# Reshaping an antibody against a Mesorhizobium DUF982 protein

How can an antibody cover a greasy patch that is ringed by charges? This site on a DUF982 domain-containing protein from Mesorhizobium sets nonpolar helical side chains among glutamates, an aspartate and an arginine. Burying nonpolar surface is generally favorable, but taking water from a charged group is costly unless it finds a partner.

Target sequence: MELHWFSPVVPVRTEKVGITLGVSNVETAAEELMKWPERGPKWNKAVQLCIDCFEDRASPQDVQKAFEEAAKEQGMLRSL

Starting antibody Fv: VH: QITLKESGPTLVKPTQTLTLTCTVSGFSVRFYGVHWIRQPPGKALEWLGVIFPGGLLRYNAAFMSRLTITKDNSKNQVVLTMNNMDPVDTATYYCARIKKHRLAFAYWGQGTLVTVSS VL: DIQMTQSPSSLSASVGDRVTITCKASQDIYKYLAWYQQKPGKAPKLLIYDASKLQTGVPDRFSGSGYGTDFTFTISSLQPEDIATYFCQQSYTTERTFGQGTKLEIK

Predicted structure:
Amino acid sequence: MELHWFSPVVPVRTEKVGITLGVSNVETAAEELMKWPERGPKWNKAVQLCIDCFEDRASPQDVQKAFEEAAKEQGMLRSL
Amino acid sequence: QITLKESGPTLVKPTQTLTLTCTVSGFSVRFYGVHWIRQPPGKALEWLGVIFPGGLLRYNAAFMSRLTITKDNSKNQVVLTMNNMDPVDTATYYCARIKKHRLAFAYWGQGTLVTVSS
Amino acid sequence: DIQMTQSPSSLSASVGDRVTITCKASQDIYKYLAWYQQKPGKAPKLLIYDASKLQTGVPDRFSGSGYGTDFTFTISSLQPEDIATYFCQQSYTTERTFGQGTKLEIK
Repeated sequence: MELHWFSPVVPVRTEKVGITLGVSNVETAAEELMKWPERGPKWNKAVQLCIDCFEDRASPQDVQKAFEEAAKEQGMLRSL
Repeated sequence: QITLKESGPTLVKPTQTLTLTCTVSGFSVRFYGVHWIRQPPGKALEWLGVIFPGGLLRYNAAFMSRLTITKDNSKNQVVLTMNNMDPVDTATYYCARIKKHRLAFAYWGQGTLVTVSS
Repeated sequence: DIQMTQSPSSLSASVGDRVTITCKASQDIYKYLAWYQQKPGKAPKLLIYDASKLQTGVPDRFSGSGYGTDFTFTISSLQPEDIATYFCQQSYTTERTFGQGTKLEIK
């Protein structure tokens, strides 16, 4: 089964201090979104785009952009 | 070979909670959404909800107050829970998966008839 | 939600006849329509997806057409094994909706 890959990765904080996760696919982005407590507008958009991507109505790159915005909203985004 | 199979009780009393399990093979529920759909005898199919990769959920608005879908990736199982069953909820319940890269349901379980009566 | 209306609700035809079933969506669903065959006691079987594309293993006597709100399903030459209920489904939204079905019988 091939994942819905995107590049470059979106680097995010994890629950483990000092560990950065380079998110490179929609499936992992969905898993991370479901861990986050702040579920504002960017989070909701990212979730919908993940669903749209799983149903081939959106590209992995659409998710990448929305996921990065959700990470910023959440304070989870790290710098490359 | 992609397969889905529904299991659980076939008779439920009014007000009780229905729990059905969909066990899948030939694909992973980690990477594909699994949908629940029901069909009352002699009536149209009704879409109930879906659980996607990562645990993302969507429910039919008409059922969302009493419907819960969960999954266990390691067991390749998806569970439907529906509270407060009523005789009008008597139906054959199916789990289904989309055709790869499409939106139509190419893979269905055999279905299980759940009868709700006193 | 998007309502799907099929016509007719039942149909009787002879072997070899051309059979046509229609499906109307309450709003634009573009090409995102599927057709299913269901025999008594069995799960639905996908025949047509994306309005006009034939599912693998489905005989080419089955076809579909349409775009937007009006869709047509055709069996070019009815066979005895085609006794079933046929129904459409919009797949434009995550919350799928189904037509009420057309029961097809052989004279």

Residues are numbered sequentially along each chain, not by an antibody scheme. Every structure and outcome here comes from computational prediction, and none from measurement.

In the starting model, heavy Phe52, Pro53 and Leu56 of CDR-H2 cover a patch that includes target Met34, Val47, Ile51 and Phe54. Heavy Phe31 lies against the target's N-terminus, while light Thr94 and Arg96 make polar contacts with target Glu55. This design is the first running best.

## Round 1

Problem: Heavy Ile98Thr puts a smaller, polar side chain near the base of CDR-H3. How does it compare with the start?

Solution: It ranks better and becomes the running best. The isoleucine only grazes target Phe54, and the threonine has no stable target contact, so the contacts do not explain the gain.

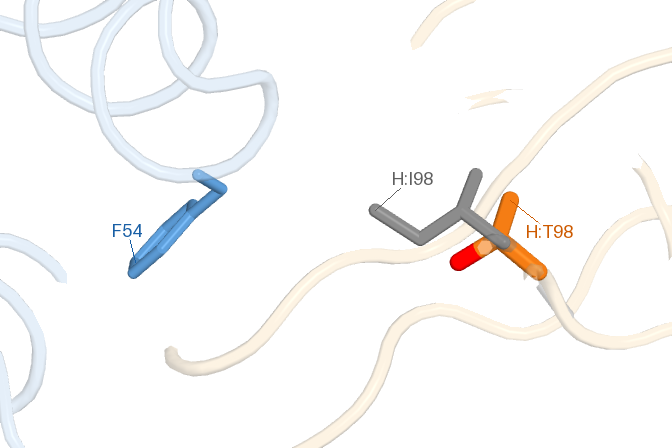
Heavy Ile98Thr near target Phe54, with the old side chain gray, the new one orange and the target blue. Throughout, dashed lines are the polar contacts of just the one model drawn; some don't hold up in repeat predictions, and the text doesn't count them.

## Round 2

Problem: What happens when heavy Pro53Phe in CDR-H2 is combined with heavy His101Lys in CDR-H3?

Solution: The pair ranks far worse and is dropped. Proline rests against target Phe54, and phenylalanine also reaches target Glu27 and Glu31. Histidine brushes target Glu2 and Asp56, lysine only Asp56.

Elsewhere, heavy Phe31 loses target Leu3, light Thr94 trades its hydrogen bond with target Glu55 for one with Gln48, and light Arg96 nears the similarly charged target Arg57. The larger ring may shift the interface, though neither swap is tested alone.

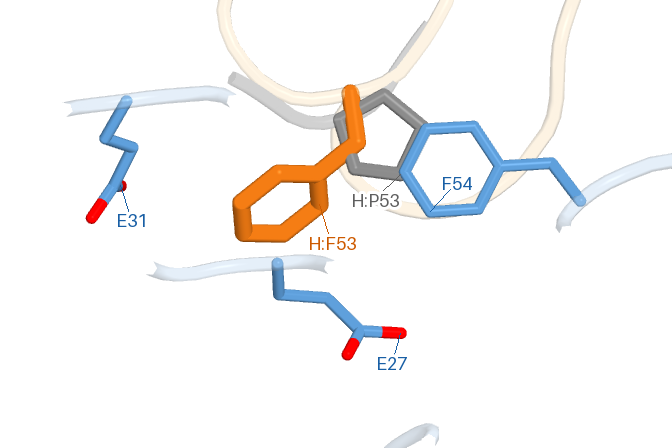
Heavy Pro53Phe with target Glu27, Glu31 and Phe54.

## Round 3

Problem: Heavy Phe31Tyr adds a hydroxyl to a CDR-H1 ring. How does it fare?

Solution: It ranks about the same, and phenylalanine stays. Either ring lies against target Met1 and Leu3, which suggests that the shared aromatic surface does the work.

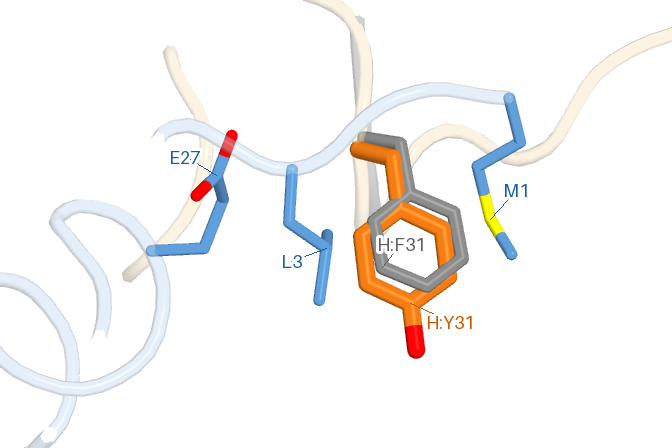
Heavy Phe31Tyr with target Met1, Leu3 and Glu27.

## Round 4

Problem: What does heavy Leu56Tyr, an aliphatic-to-aromatic swap in CDR-H2, do to the ranking?

Solution: The design ranks far worse, so leucine is kept. Leucine nestles among target Ala30, Met34, Val47, Cys50 and Ile51. Tyrosine keeps all but Cys50 and hydrogen-bonds to the backbone of Ala30 and Met34, while other heavy residues gain contact with target Glu27 and Glu31. Added contacts evidently need not help: a long, rigid ring with a polar tip probably fits this nonpolar patch poorly.

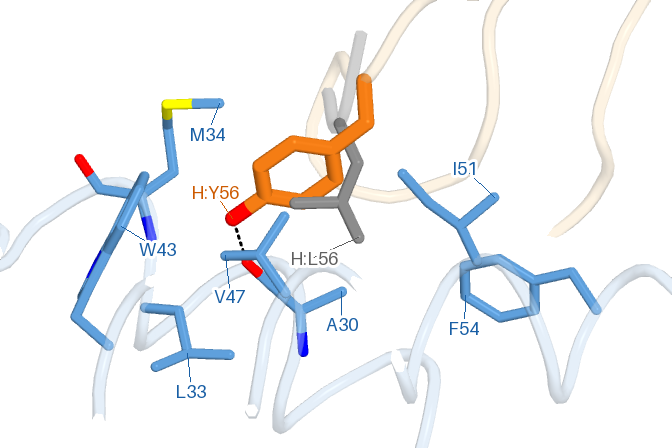
Heavy Leu56Tyr among target residues including Ala30, Met34, Val47 and Ile51.

## Round 5

Problem: Light Leu33Val shortens a CDR-L1 side chain. What follows?

Solution: The ranking is essentially unchanged, and the swap is not adopted. Neither side chain has a lasting contact with the target, consistent with a conservative change outside the interface.

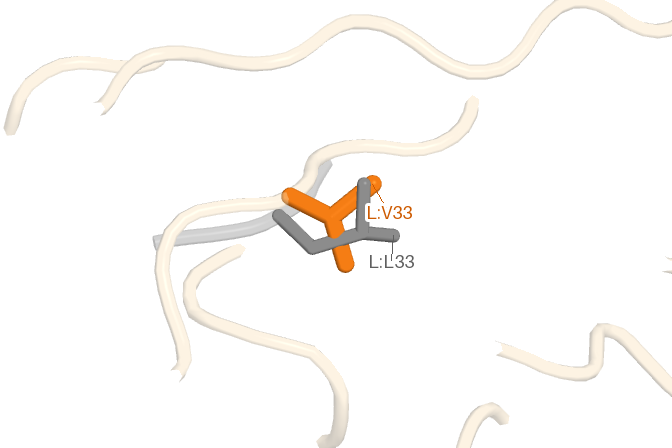
Light Leu33Val, with no target residue near enough to draw.

## Round 6

Problem: How does the design respond to heavy Phe31Asp, which puts an acid in CDR-H1?

Solution: It ranks worse, and the running best stands. Phenylalanine covers target Met1 and Leu3, whereas aspartate reaches only Met1. Since tyrosine is tolerated here, the likely need is a broad nonpolar face, which a short carboxylate cannot supply.

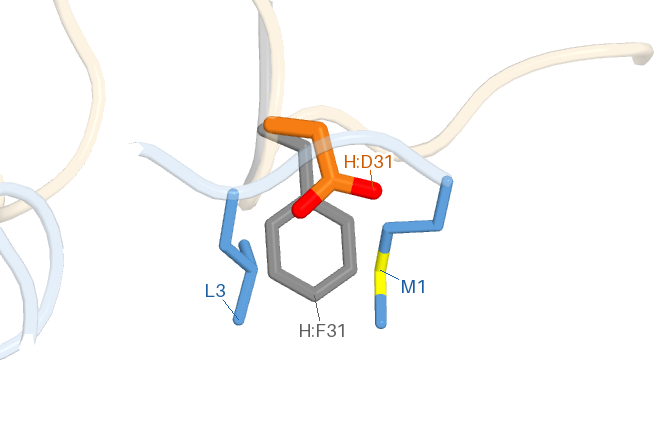
Heavy Phe31Asp with target Met1 and Leu3.

## Round 7

Problem: Heavy Arg102Phe exchanges a positive charge in CDR-H3 for a ring. Where does it rank?

Solution: It comes out about level with the running best, which keeps its arginine. Arginine has no settled target partner, and phenylalanine merely skims target Asp56. Heavy Phe31 and Pro53 gain contact with target Glu27, to no clear benefit. This position appears peripheral.

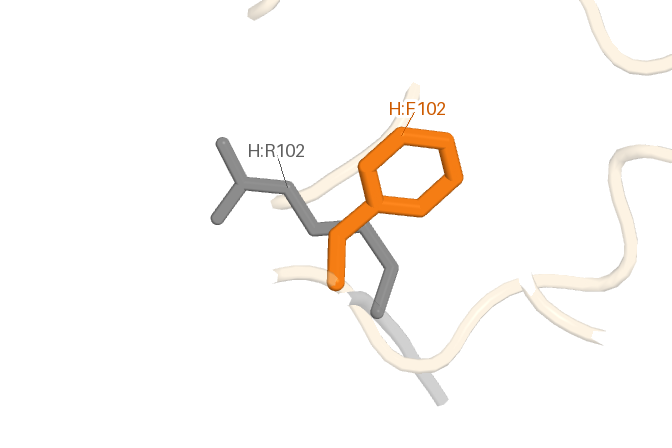
Heavy Arg102Phe, with no target residue within drawing range.

## Round 8

Problem: Heavy Gly54Ala adds a methyl to CDR-H2, and heavy Arg58Gly removes a long side chain from it. What is the net effect?

Solution: Together they rank about the same, and neither is carried forward. Glycine at heavy 54 lightly touches target Glu27, Ala30, Glu31 and Met34; alanine presses on Ala30 and Glu31. Removing heavy Arg58 gives up a hydrogen bond to target Gln48 and contact with Ile51.

Heavy Leu56 also loses target Ala30 and Cys50, while heavy Phe31 and Pro53 gain target Glu27, and heavy Lys100 gains target Glu2. Gains and losses may cancel.

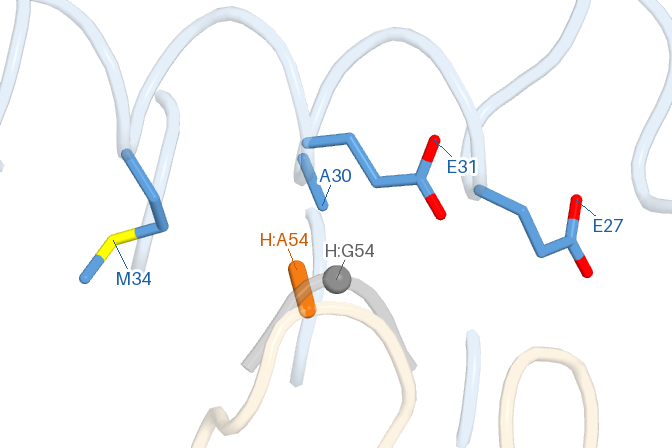
Heavy Gly54Ala with target Glu27, Ala30, Glu31 and Met34.

## Round 9

Problem: What if heavy Pro53Phe is paired with heavy Arg58Gly, both in CDR-H2?

Solution: This combination ranks far worse and is set aside. Phenylalanine again extends beyond target Phe54 to Glu27 and Glu31, and glycine forfeits the arginine's contacts with target Gln48 and Ile51. Light Thr94 meets target Ile51 but loses its hydrogen bond to Glu55, and light Arg96 again approaches target Arg57. The resemblance to round 2 makes the shared phenylalanine the suspect, without isolating it.

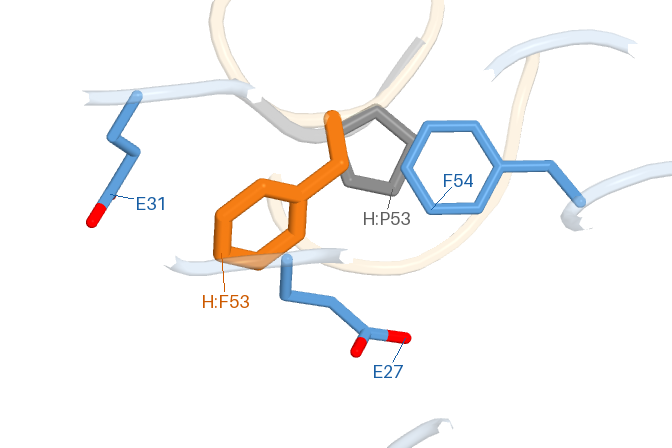
Heavy Pro53Phe beside target Glu27, Glu31 and Phe54.

## Round 10

Problem: How does heavy Gly54Ala in CDR-H2 perform alone?

Solution: Alone it ranks worse, so glycine remains. The methyl turns glancing contact with target Ala30 and Glu31 into firm contact, and heavy Leu56 loses target Cys50. It may prop the loop away from the helices. Removing heavy Arg58 apparently offsets this cost in round 8, though the contacts do not establish how.

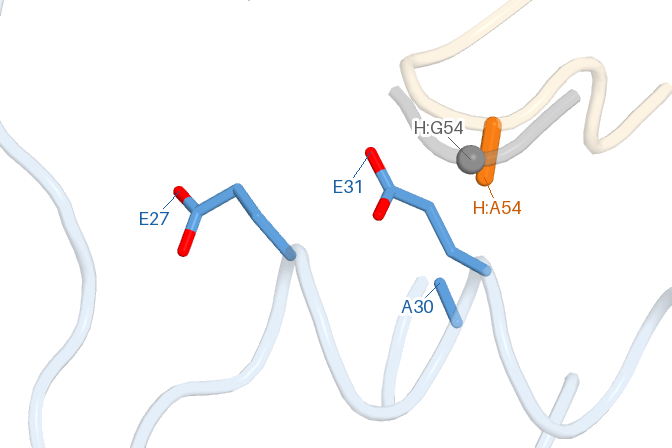
Heavy Gly54Ala beside target Glu27, Ala30 and Glu31.

## Round 11

Problem: Heavy Pro53Glu and heavy Arg58Asn make CDR-H2 more negative. What is the result?

Solution: The variant ranks worse and is not kept. Glutamate preserves proline's contact with target Phe54 but sits against the negatively charged target Glu27. Asparagine loses arginine's hold on target Gln48 and Ile51. Repulsion is a plausible cause, although either swap could contribute.

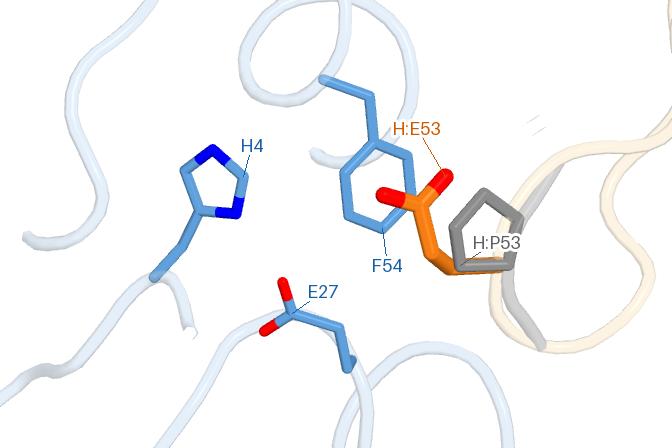
Heavy Pro53Glu with target His4, Glu27 and Phe54.

## Round 12

Problem: What comes of the neighboring CDR-H3 swaps heavy Lys100Arg and heavy His101Gly?

Solution: The pair ranks better, and both join the running best. Lysine has no consistent target contact, while arginine brushes target Asp56. Histidine's faint contacts with target Glu2 and Asp56 give way to glycine's equally faint ones with Phe54 and Glu55.

Heavy Phe31 and Pro53 gain target Glu27, but they do so in round 7 without benefit. Glycine may let the loop settle with arginine near the acidic rim; the credit cannot be divided.

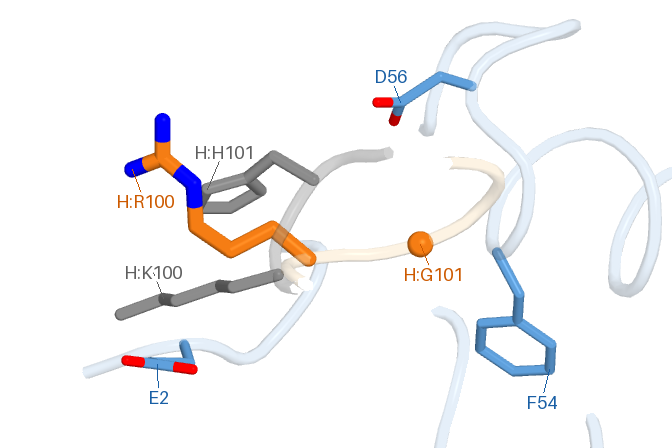
Heavy Lys100Arg and His101Gly with target Glu2, Phe54 and Asp56.

## Round 13

Problem: Heavy Leu103Arg in CDR-H3 and light Tyr30Lys in CDR-L1 each add a positive charge. How do they fare?

Solution: They rank better and are carried forward together. In the previous running best, heavy Leu103 has no stable target contact. Arginine hydrogen-bonds to the backbone of target Glu55 and Asp56, despite lying near target Arg57. Light position 30 does not engage the target with either side chain. Arginine's donors suit backbone carbonyls, making those bonds a plausible explanation, but the lysine may also contribute.

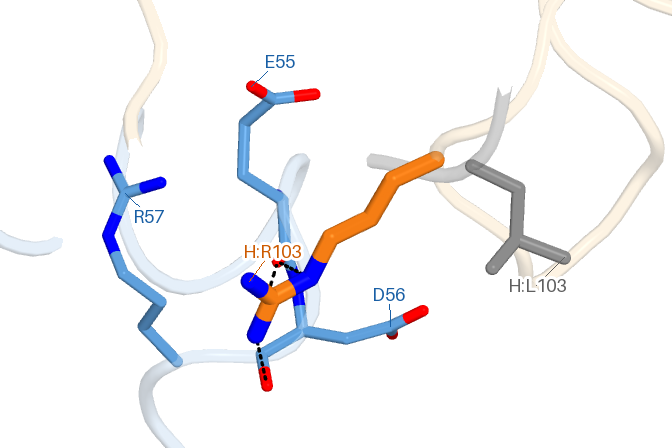
Heavy Leu103Arg with target Glu55, Asp56 and Arg57.

## Round 14

Problem: What happens when heavy Pro53Trp and heavy Gly54Ile add nonpolar surface to CDR-H2?

Solution: The result ranks far worse and is discarded. Beforehand, proline rests on target Glu27 and Phe54, and glycine skims target Ala30, Glu31 and Met34. The variant cannot be placed reliably on the target, so its contacts are unknown. Crowding would fit the earlier rounds at these positions.

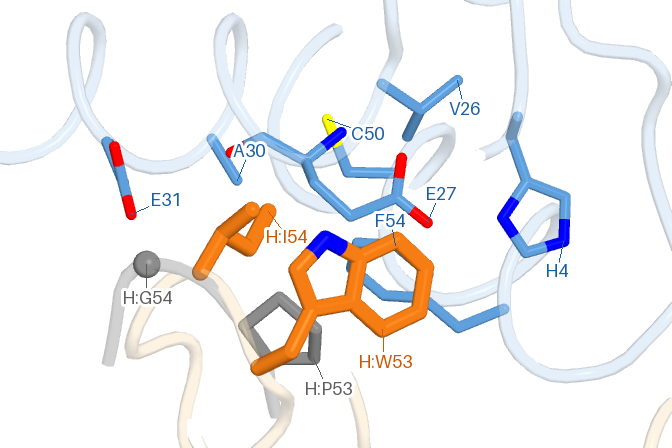
Heavy Pro53Trp and Gly54Ile laid onto the earlier design's pose, near target residues including Glu27, Ala30, Glu31 and Phe54.

## Round 15

Problem: Where does heavy Phe31Leu in CDR-H1, together with heavy Leu56Arg in CDR-H2, leave the design?

Solution: It ranks far worse, leaving the running best in place. The antibody adopts a different pose. Leucine at heavy 31 keeps target Met1 but loses Leu3 and Glu27. Arginine at heavy 56 abandons target Ala30, Met34, Val47 and Ile51 for a salt bridge with Glu55, close to Arg57. The cost of burying a charge in the nonpolar patch may drive the move, although the swaps are not separated.

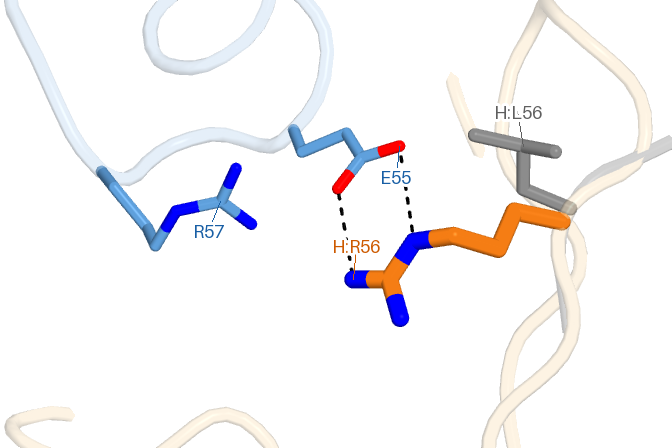
Heavy Leu56Arg with target Glu55 and Arg57, the old binder laid onto the new pose.

## Round 16

Problem: Heavy Tyr32Ala and heavy Leu56Val trim CDR-H1 and CDR-H2. What is the effect?

Solution: The ranking hardly moves, and neither swap is kept. Tyrosine has no persistent target contact in the running best, and alanine just reaches target Met1. Valine loses target Ala30 but retains Met34, Val47 and Ile51, suggesting that a smaller aliphatic side chain can serve.

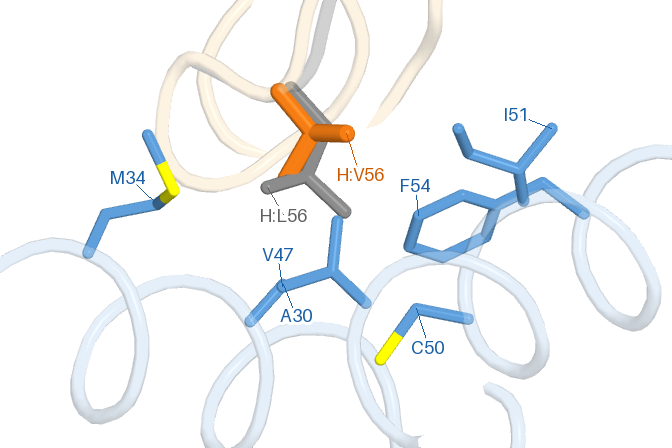
Heavy Leu56Val among target residues including Ala30, Met34, Val47 and Ile51.

## What this target wants

The best design overall comes from round 13 and ranks far better than the start, with a confidently predicted interface. It carries heavy Ile98Thr, Lys100Arg, His101Gly and Leu103Arg, plus light Tyr30Lys.

Final antibody Fv: VH: QITLKESGPTLVKPTQTLTLTCTVSGFSVRFYGVHWIRQPPGKALEWLGVIFPGGLLRYNAAFMSRLTITKDNSKNQVVLTMNNMDPVDTATYYCARTKRGRRAFAYWGQGTLVTVSS VL: DIQMTQSPSSLSASVGDRVTITCKASQDIKKYLAWYQQKPGKAPKLLIYDASKLQTGVPDRFSGSGYGTDFTFTISSLQPEDIATYFCQQSYTTERTFGQGTKLEIK

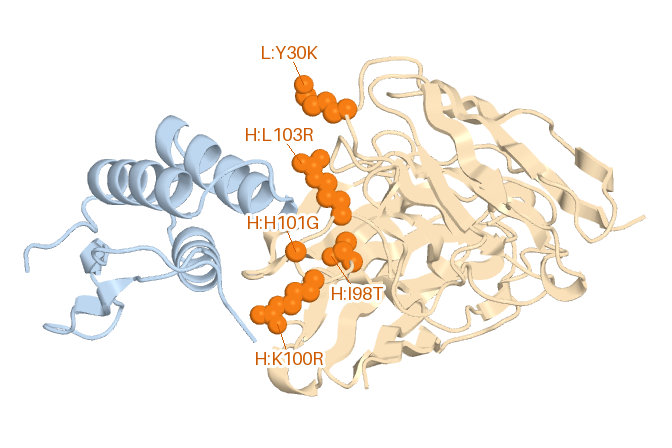
The whole final complex, target pale blue and binder pale orange, with side chains that differ from the start as orange spheres.

The predictions favor a compact, nonpolar CDR-H2: leucine or perhaps valine at heavy 56 against target Met34, Val47 and Ile51, with proline at heavy 53 and glycine at heavy 54. Heavy 31 is best served by an aromatic ring over target Met1 and Leu3. Heavy Phe52 covers target Ile51 and Phe54, and light Thr94 and Arg96 hold target Glu55, though no round varies these positions.

At the rim, the favored design uses arginines. In its model, heavy Arg30 and Arg100 form salt bridges with target Glu31 and Glu2 respectively, and heavy Arg103 bonds to the backbone of target Glu55 and Asp56. Heavy Arg58 reaches target Gln48 but appears dispensable in at least one pairing.

The predictions argue against added bulk at heavy 53 and 54, acids at heavy 31 and 53, and tyrosine or arginine at heavy 56, though several of these warnings rest on paired swaps. They favor keeping the nonpolar center snug and meeting the acidic edge with positive, hydrogen-bonding side chains.